# Antibody Fv edits against a DUF2007 domain-containing protein

The target was a DUF2007 domain-containing protein from Bacillota: MFLFNKEDVYIGYSLEELSKVREILEKEGIKYIYKVINHSDTSKSILGSFGTKMDYEKQYIVSVKKNDYEKAKYLTNSVLHP

The starting Fv, numbered sequentially along each chain: VH: QVQLQESGPGLVKPSETLSLTCTVSGFSASNSLVHWVRQAPGKGLEWLGVIYGKSIIHYNTPFTSRLTISVDTSKNQFSLKLSSVTAADTAVYYCARYSHGALAHWGQGTLVTVSS VL: EIVLTQSPDFQSVTPKEKVTITCRASQSVGNNLHWYQQKPDQSPKLLIKHATQSASGIPSRFSGSGSGTDFTLTINSLEAEDAATYYCQQSLYRPPTFGQGTKLEIK

Folding the sequences together gives this model.
């Protein structure tokens, strides 16, 4: 998959936000991909209690085709920041 | 080259409907976020609403009962209608194209005066 | 809705001086803050997008900084043609809102 054909519409650390973004894109029929990026060395993050730090170290990125970007970004902002 | 051009009557009587057209070129009206913004003489910028094709239309709250924004994709045209106008609706009206959260391309604006 | 408060409302400045215009948001808008220049009888022109990124064709003397609630537009060496009104605008929350404007004049 070529980076030049995709644009990021959501970057964050919240599963709840990710779920809202995926839901609106699916409802509107917009194809997307999402990635989970573990910021390095989760063993150093265990200082957070029962996994709270690990949740915030996972970065979720949702991307769409360039031609869908403006619609998808507007919808993403609308569901996350009503 | 991206271009937007507003057109419509320069004078509208109170209580009547203001009707404007935004003709665009260099991009497709069916696949773009187009916003309407107005500016009363000597005043700041006021956002009115946005349209993306036929699937997204959102109005600024004070205008929800009076404002209609639409698109005719076959003519590459957007339209704005504002009903029941008063002198407070006298302004320069702009259409503008969104790109990555910013209004990157603006029309030249059209002055509409509401007067008896 | 998000209120954007600009400072100053008006400034008379000498060419070649550094000019700083601020914009304060009533709550965080992240980097979703944009700056526009409007010369008399013209439409607004995008200068800076996402707080710090210059729009295409904008002279390098214009720069933006800040995030969250406090943002700054800087003109490093003012030119006579920079006499205009400057507006900030946030795009994170609906409705998008503009600051009240800062008018710059040349002494």

All structures and binding outcomes here were predicted by computer, and none was measured.

## Trial 1

With VH valine 50 to isoleucine and VH tyrosine 98 to serine, predicted binding was far better, and this became the working design. VH Ile50 in CDR-H2 lay against the target's helical Tyr74, as valine had, while VH position 98 in CDR-H3 only grazed target Glu70 either way. A fuller fit against the ring or less crowding in CDR-H3 could explain the gain, but neither edit was tested alone.

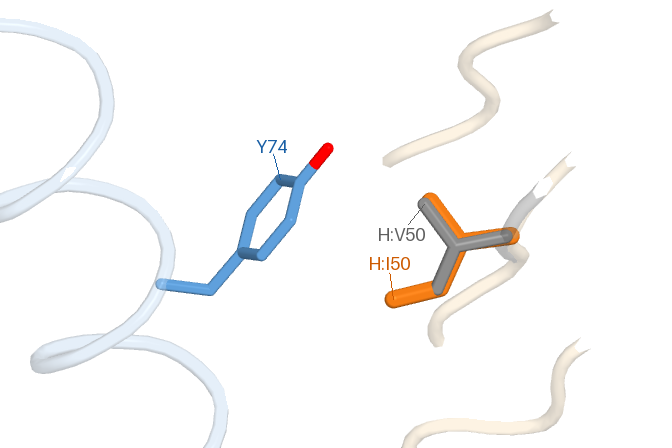
VH valine 50 to isoleucine beside target Tyr74, with the old side chain gray, the new one orange and the target blue. Dashes in these pictures mark polar contacts in a single prediction; only those that persist from model to model count as bonds in the text.

## Trial 2

Given VH tyrosine 52 to alanine and VL serine 91 to arginine, modelled binding dropped sharply. VH Tyr52 had rested on target Lys71, and VL Ser91 had brushed target Asn77. The variant could not be placed reliably, so the lost ring and the bulky new charge both remained suspects.

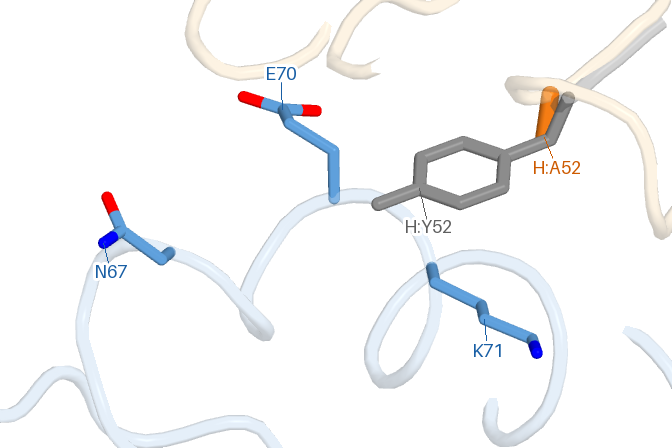
VH tyrosine 52 to alanine, laid onto the earlier pose near target Asn67, Glu70 and Lys71.

## Trial 3

The variant with VH tyrosine 52 to phenylalanine and VH serine 99 to proline was predicted to perform worse than the working design. VH Phe52 contacted target Glu70 and Lys71, while the proline hardly engaged. Target Glu70 gained a salt bridge with VH Arg97 and a backbone hydrogen bond with VH Leu33, but VH His100 lost its hydrogen bonds to target Glu7 and Glu70. That looked like a poor trade, perhaps from proline reshaping CDR-H3.

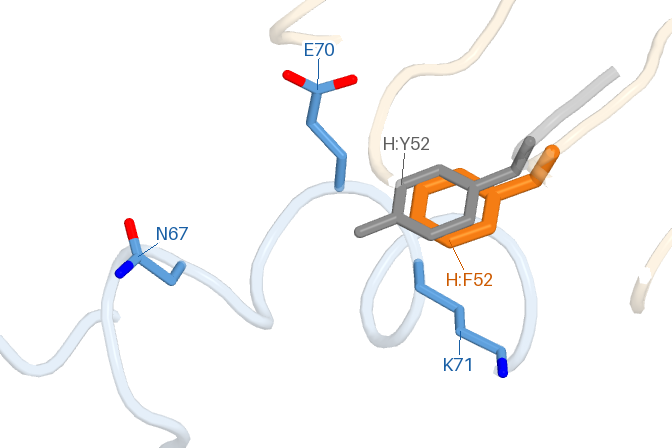
VH tyrosine 52 to phenylalanine near target Asn67, Glu70 and Lys71.

## Trial 4

The binder bearing VH leucine 33 to isoleucine was expected to stick far less well than the working design. VH Leu33 in CDR-H1 had packed against target Glu70 and Tyr74, and the variant had no dependable pose. Isoleucine is the same size but branches closer to the backbone, suggesting that shape mattered here beyond hydrophobicity.

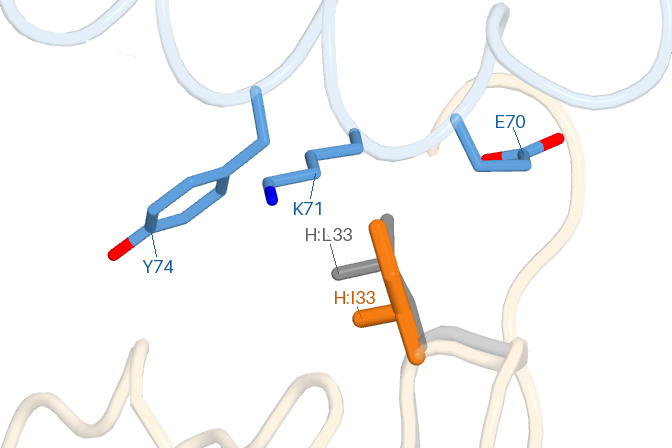
VH leucine 33 to isoleucine with target Glu70, Lys71 and Tyr74.

## Trial 5

For VH histidine 100 to isoleucine with VL leucine 92 to threonine, computed affinity stayed level, and neither edit was kept. VH Ile100 lost the hydrogen bond to target Glu7 but held the backbone bond to Glu70 and packed against Tyr69, Glu70 and Lys73. VL Thr92 stayed on target His81, and both it and VL Ser91 gained backbone hydrogen bonds to target Asn77. The gains may have offset the loss.

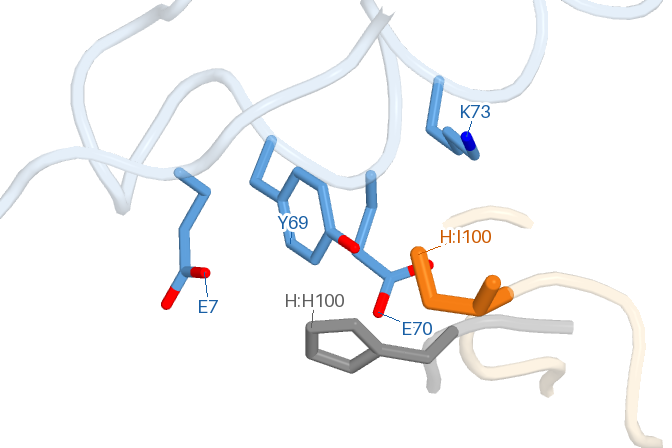
VH histidine 100 to isoleucine among target Glu7, Tyr69, Glu70 and Lys73.

## Trial 6

With VH leucine 33 to lysine and VL leucine 92 to tyrosine, predicted association was strongly disfavored relative to the working design. The VH leucine had covered target Glu70 and Tyr74, and the VL leucine target His81. No trustworthy pose emerged. A charge at the apparently shape-sensitive VH position 33 was a plausible cause, though the larger VL residue could have contributed.

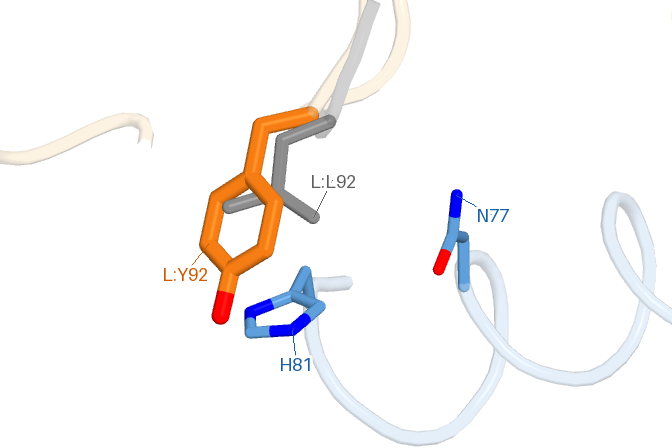
VL leucine 92 to tyrosine, laid onto the earlier pose near target Asn77 and His81.

## Trial 7

Under VH tyrosine 52 to histidine and VL arginine 94 to histidine, computed binding was far worse. VH Tyr52 had leaned on target Lys71, while VL Arg94 in CDR-L3 had hydrogen bonded to target Tyr74 and Ser78. The new contacts were uncertain, but histidine may have lacked the surface of one residue or the reach of the other.

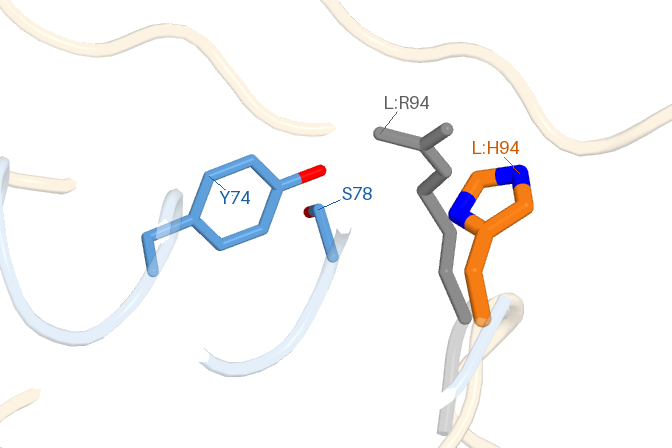
VL arginine 94 to histidine, laid onto the earlier pose near target Tyr74 and Ser78.

## Trial 8

Given VH glycine 101 to glutamate, predicted binding rose, and the edit joined the working design. Glycine had made no lasting contact, whereas VH Glu101 packed against target Lys73. The gain probably came from that added surface, perhaps helped by placing an acid near the lysine's positive charge.

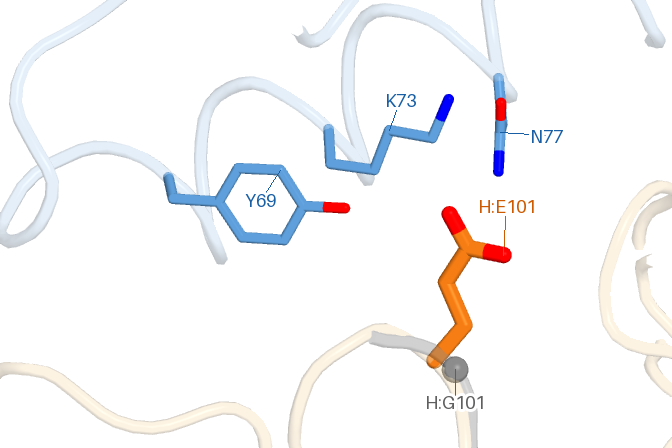
VH glycine 101 to glutamate near target Tyr69, Lys73 and Asn77.

## Trial 9

The variant with VH tyrosine 52 to tryptophan and VH serine 55 to isoleucine performed worse than the working design in the predictions. VH Trp52 covered target Glu70 as well as Lys71, but VH Ile55 gave up serine's hydrogen bond to Lys71 and merely skimmed it and Glu28. VH Glu101 also sat close to the like-charged target Glu70. The extra bulk in CDR-H2 may have fitted poorly.

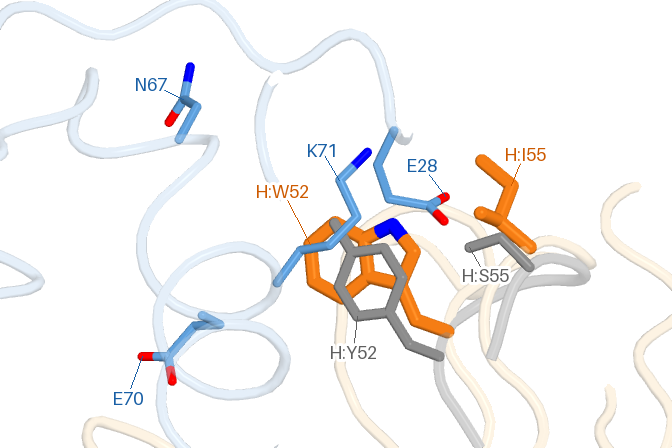
VH tyrosine 52 to tryptophan and serine 55 to isoleucine near target Glu28, Asn67, Glu70 and Lys71.

## Trial 10

The binder bearing VH tyrosine 52 to aspartate and VH histidine 100 to methionine was predicted to hold the target far more weakly than the working design. Its placement was unresolved. Aspartate removed the ring that had met target Lys71, and methionine could not replace histidine's hydrogen bond to target Glu7, so either could have been responsible.

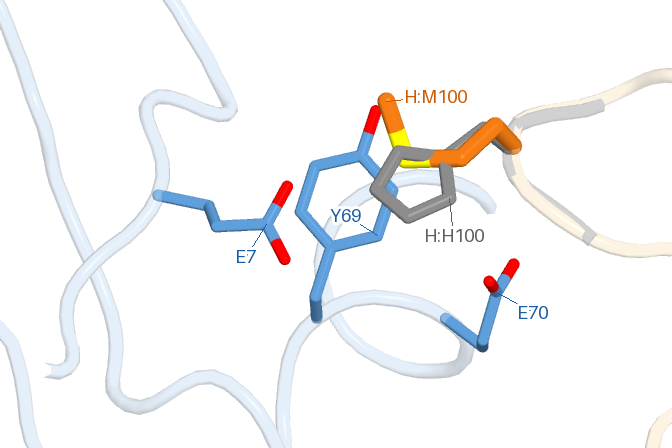
VH histidine 100 to methionine, laid onto the earlier pose near target Glu7, Tyr69 and Glu70.

## Trial 11

For VH serine 99 to tyrosine with VH glutamate 101 to glycine, modelled affinity fell. VH Tyr99 made fuller contact with target Glu70 than serine had, but VH Gly101 no longer reached target Lys73, and VH His100 lost its bond to target Glu7. This agreed with the glutamate's benefit in trial 8 and left the tyrosine's own effect unknown.

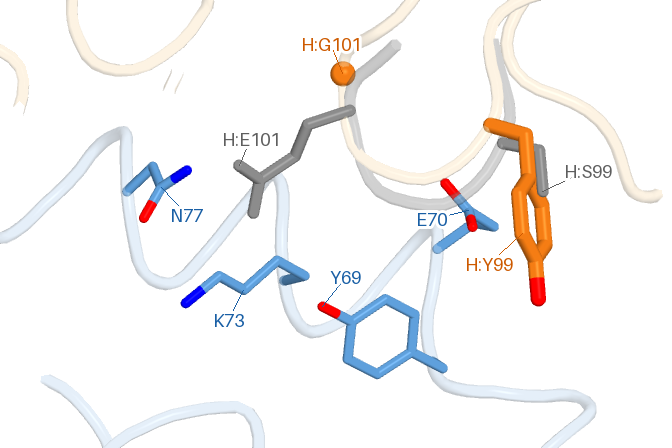
VH glutamate 101 to glycine and serine 99 to tyrosine near target Tyr69, Glu70, Lys73 and Asn77.

## Trial 12

With VH serine 99 to asparagine and VL serine 91 to histidine, predicted association was on par with the working design, which stayed unchanged. VH Asn99 still only grazed target Glu70, and VL His91 brushed target Tyr74 in addition to Asn77. VH Glu101 drew near target Glu70. Both edited residues were probably too loosely engaged to shift the balance.

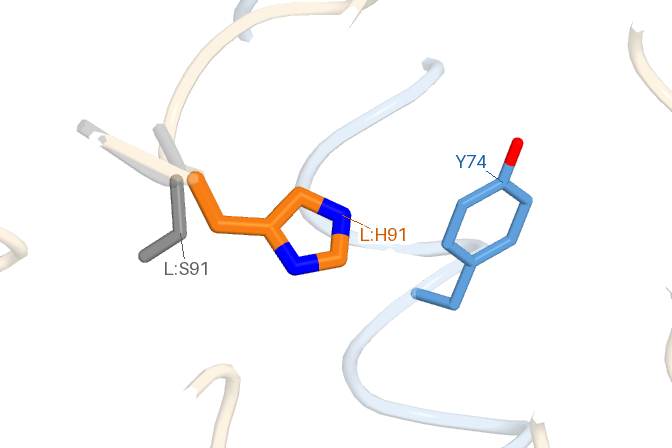
VL serine 91 to histidine beside target Tyr74.

## Trial 13

Under VH serine 55 to arginine, modelled binding was worse. Arginine formed a salt bridge with target Glu28 but replaced the hydrogen bond to target Lys71 with a nearby positive charge. VH Glu101 picked up packing against target Tyr69 while approaching Glu70. Repulsion or added bulk beside the lysine may have outweighed the salt bridge.

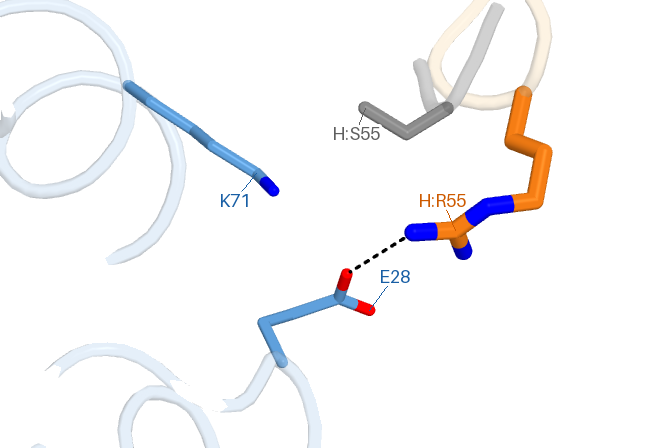
VH serine 55 to arginine with target Glu28 and Lys71.

## Trial 14

Given VH glycine 53 to serine, computed binding stayed level, and the edit was not kept. Neither residue touched the target consistently, which likely explained the result. VH Glu101 again settled against target Tyr69 and near Glu70, so that shift alone did not appear costly.

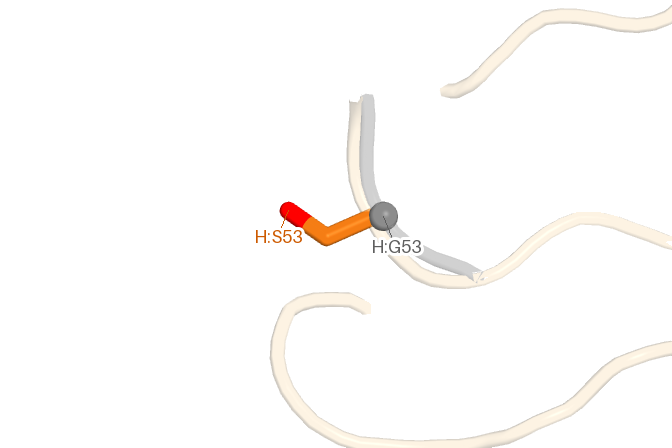
VH glycine 53 to serine, with no target residue close enough to draw.

## Trial 15

The variant with VH histidine 100 to tyrosine and VH glutamate 101 to proline was predicted to perform far worse than the working design. VH Tyr100 lay against target Glu70, Lys73 and Tyr74 and hydrogen bonded to Asn77, abandoning histidine's bonds to Glu7 and Glu70. VH Pro101 lost contact with target Lys73, and VL Arg94 lost its bond to target Tyr74. The new contacts apparently could not replace the old network.

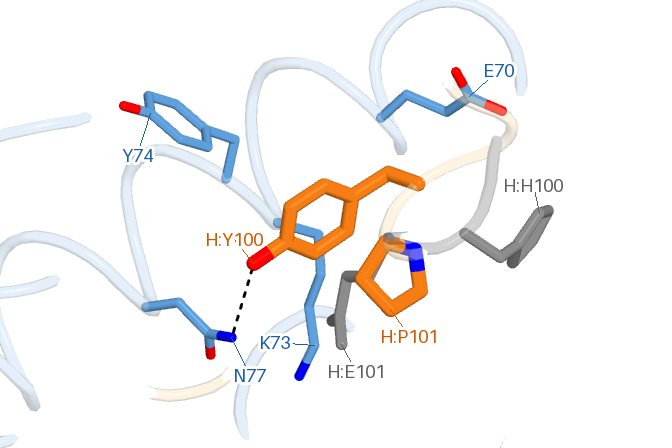
VH histidine 100 to tyrosine and glutamate 101 to proline near target Glu70, Lys73, Tyr74 and Asn77, with the old binder laid onto the new pose.

## Trial 16

The binder bearing VL tyrosine 93 to leucine and VL proline 96 to tyrosine was expected to stick better, and it became the working design. VL Leu93 kept the packing against target His81, and VL Tyr96 lightly touched target Tyr74 where proline had made no stable contact. VH Glu101 rested on target Tyr69, close to Glu70, and VH Ser55 lost its bond to target Lys71. These contacts did not clearly explain the gain.

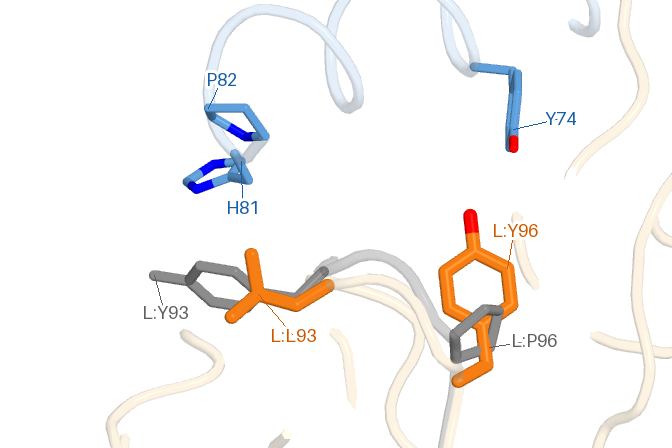
VL tyrosine 93 to leucine and proline 96 to tyrosine near target Tyr74, His81 and Pro82.

## Trial 17

For VH histidine 58 to tyrosine with VL arginine 94 to tryptophan, predicted affinity fell steeply. Both original residues had packed against and hydrogen bonded to target Tyr74, and the arginine had also bonded to target Ser78. With no reliable pose for the variant, disruption of that arrangement by the larger rings was only an inference.

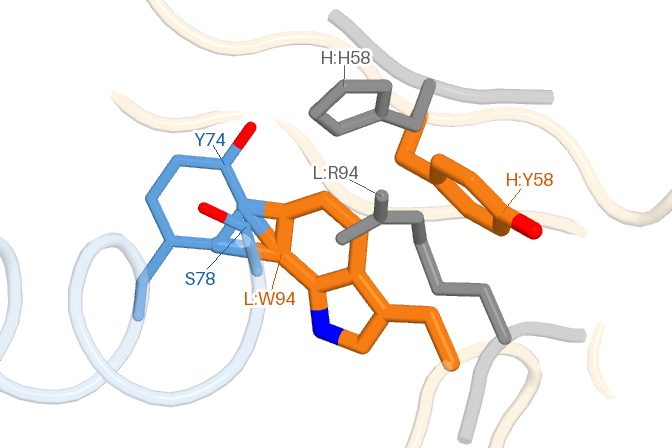
VL arginine 94 to tryptophan and VH histidine 58 to tyrosine near target Tyr74 and Ser78.

## Trial 18

With VH isoleucine 50 to valine and VH serine 98 to tyrosine, modelled association was disfavored relative to the working design. VH Val50 still met target Tyr74, and VH Tyr98 still only skimmed target Glu70. VH Ser55 even regained its bond to target Lys71, and VL Tyr96 packed more fully against target Tyr74. The contacts gave no clear cause, but this reversal of trial 1 supported that pair's value.

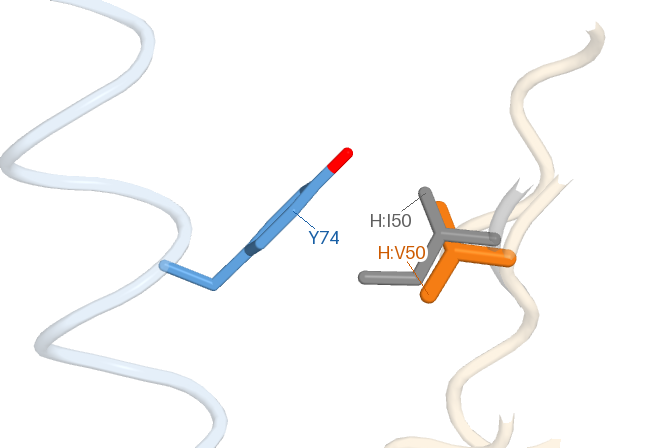
VH isoleucine 50 to valine beside target Tyr74.

## The best design and what the predictions favored

The best design came from trial 16, with a confidently modelled interface and far better predicted binding than the start. It carried VH Ile50, Ser98 and Glu101, plus VL Leu93 and Tyr96: VH: QVQLQESGPGLVKPSETLSLTCTVSGFSASNSLVHWVRQAPGKGLEWLGIIYGKSIIHYNTPFTSRLTISVDTSKNQFSLKLSSVTAADTAVYYCARSSHEALAHWGQGTLVTVSS VL: EIVLTQSPDFQSVTPKEKVTITCRASQSVGNNLHWYQQKPDQSPKLLIKHATQSASGIPSRFSGSGSGTDFTLTINSLEAEDAATYYCQQSLLRPYTFGQGTKLEIK

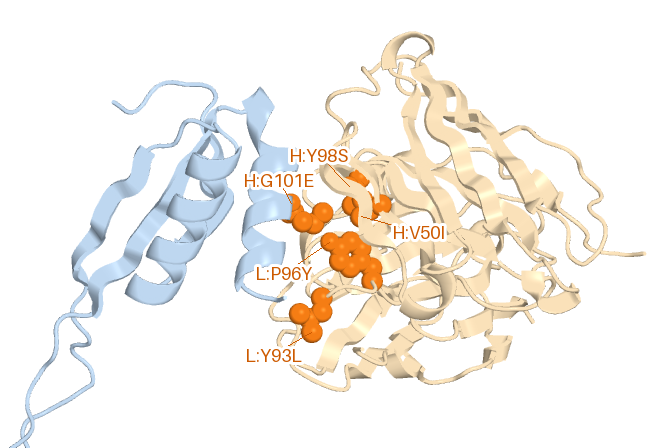
The final complex, with the target pale blue, the binder pale orange and side chains differing from the start as orange spheres.

The predictions favored a binder that surrounded target Tyr74 with aliphatic side chains at VH Leu33, Ile50 and Ile56 and hydrogen bond partners at VH His58 and VL Arg94. Nearby, VH Tyr52 rested on target Lys71, and every variant replacing it fared worse, although each carried a second edit.

In CDR-H3, they favored VH Glu101 over glycine, its side chain packing against target Lys73 and finally hydrogen bonding to Tyr69. VH His100 linked the target's helix to Glu7 on a strand, though an isoleucine variant that kept the backbone bond to Glu70 held level. VL Leu92 and Leu93 covered the target's loop residue His81. VH Ile50 with Ser98, and VL Leu93 with Tyr96, were supported only as pairs.

The predictions argued directly against isoleucine at VH position 33 and arginine at VH position 55. From paired edits, they also discouraged lysine at VH position 33, proline at VH positions 99 or 101, and replacing VL Arg94 with a ring.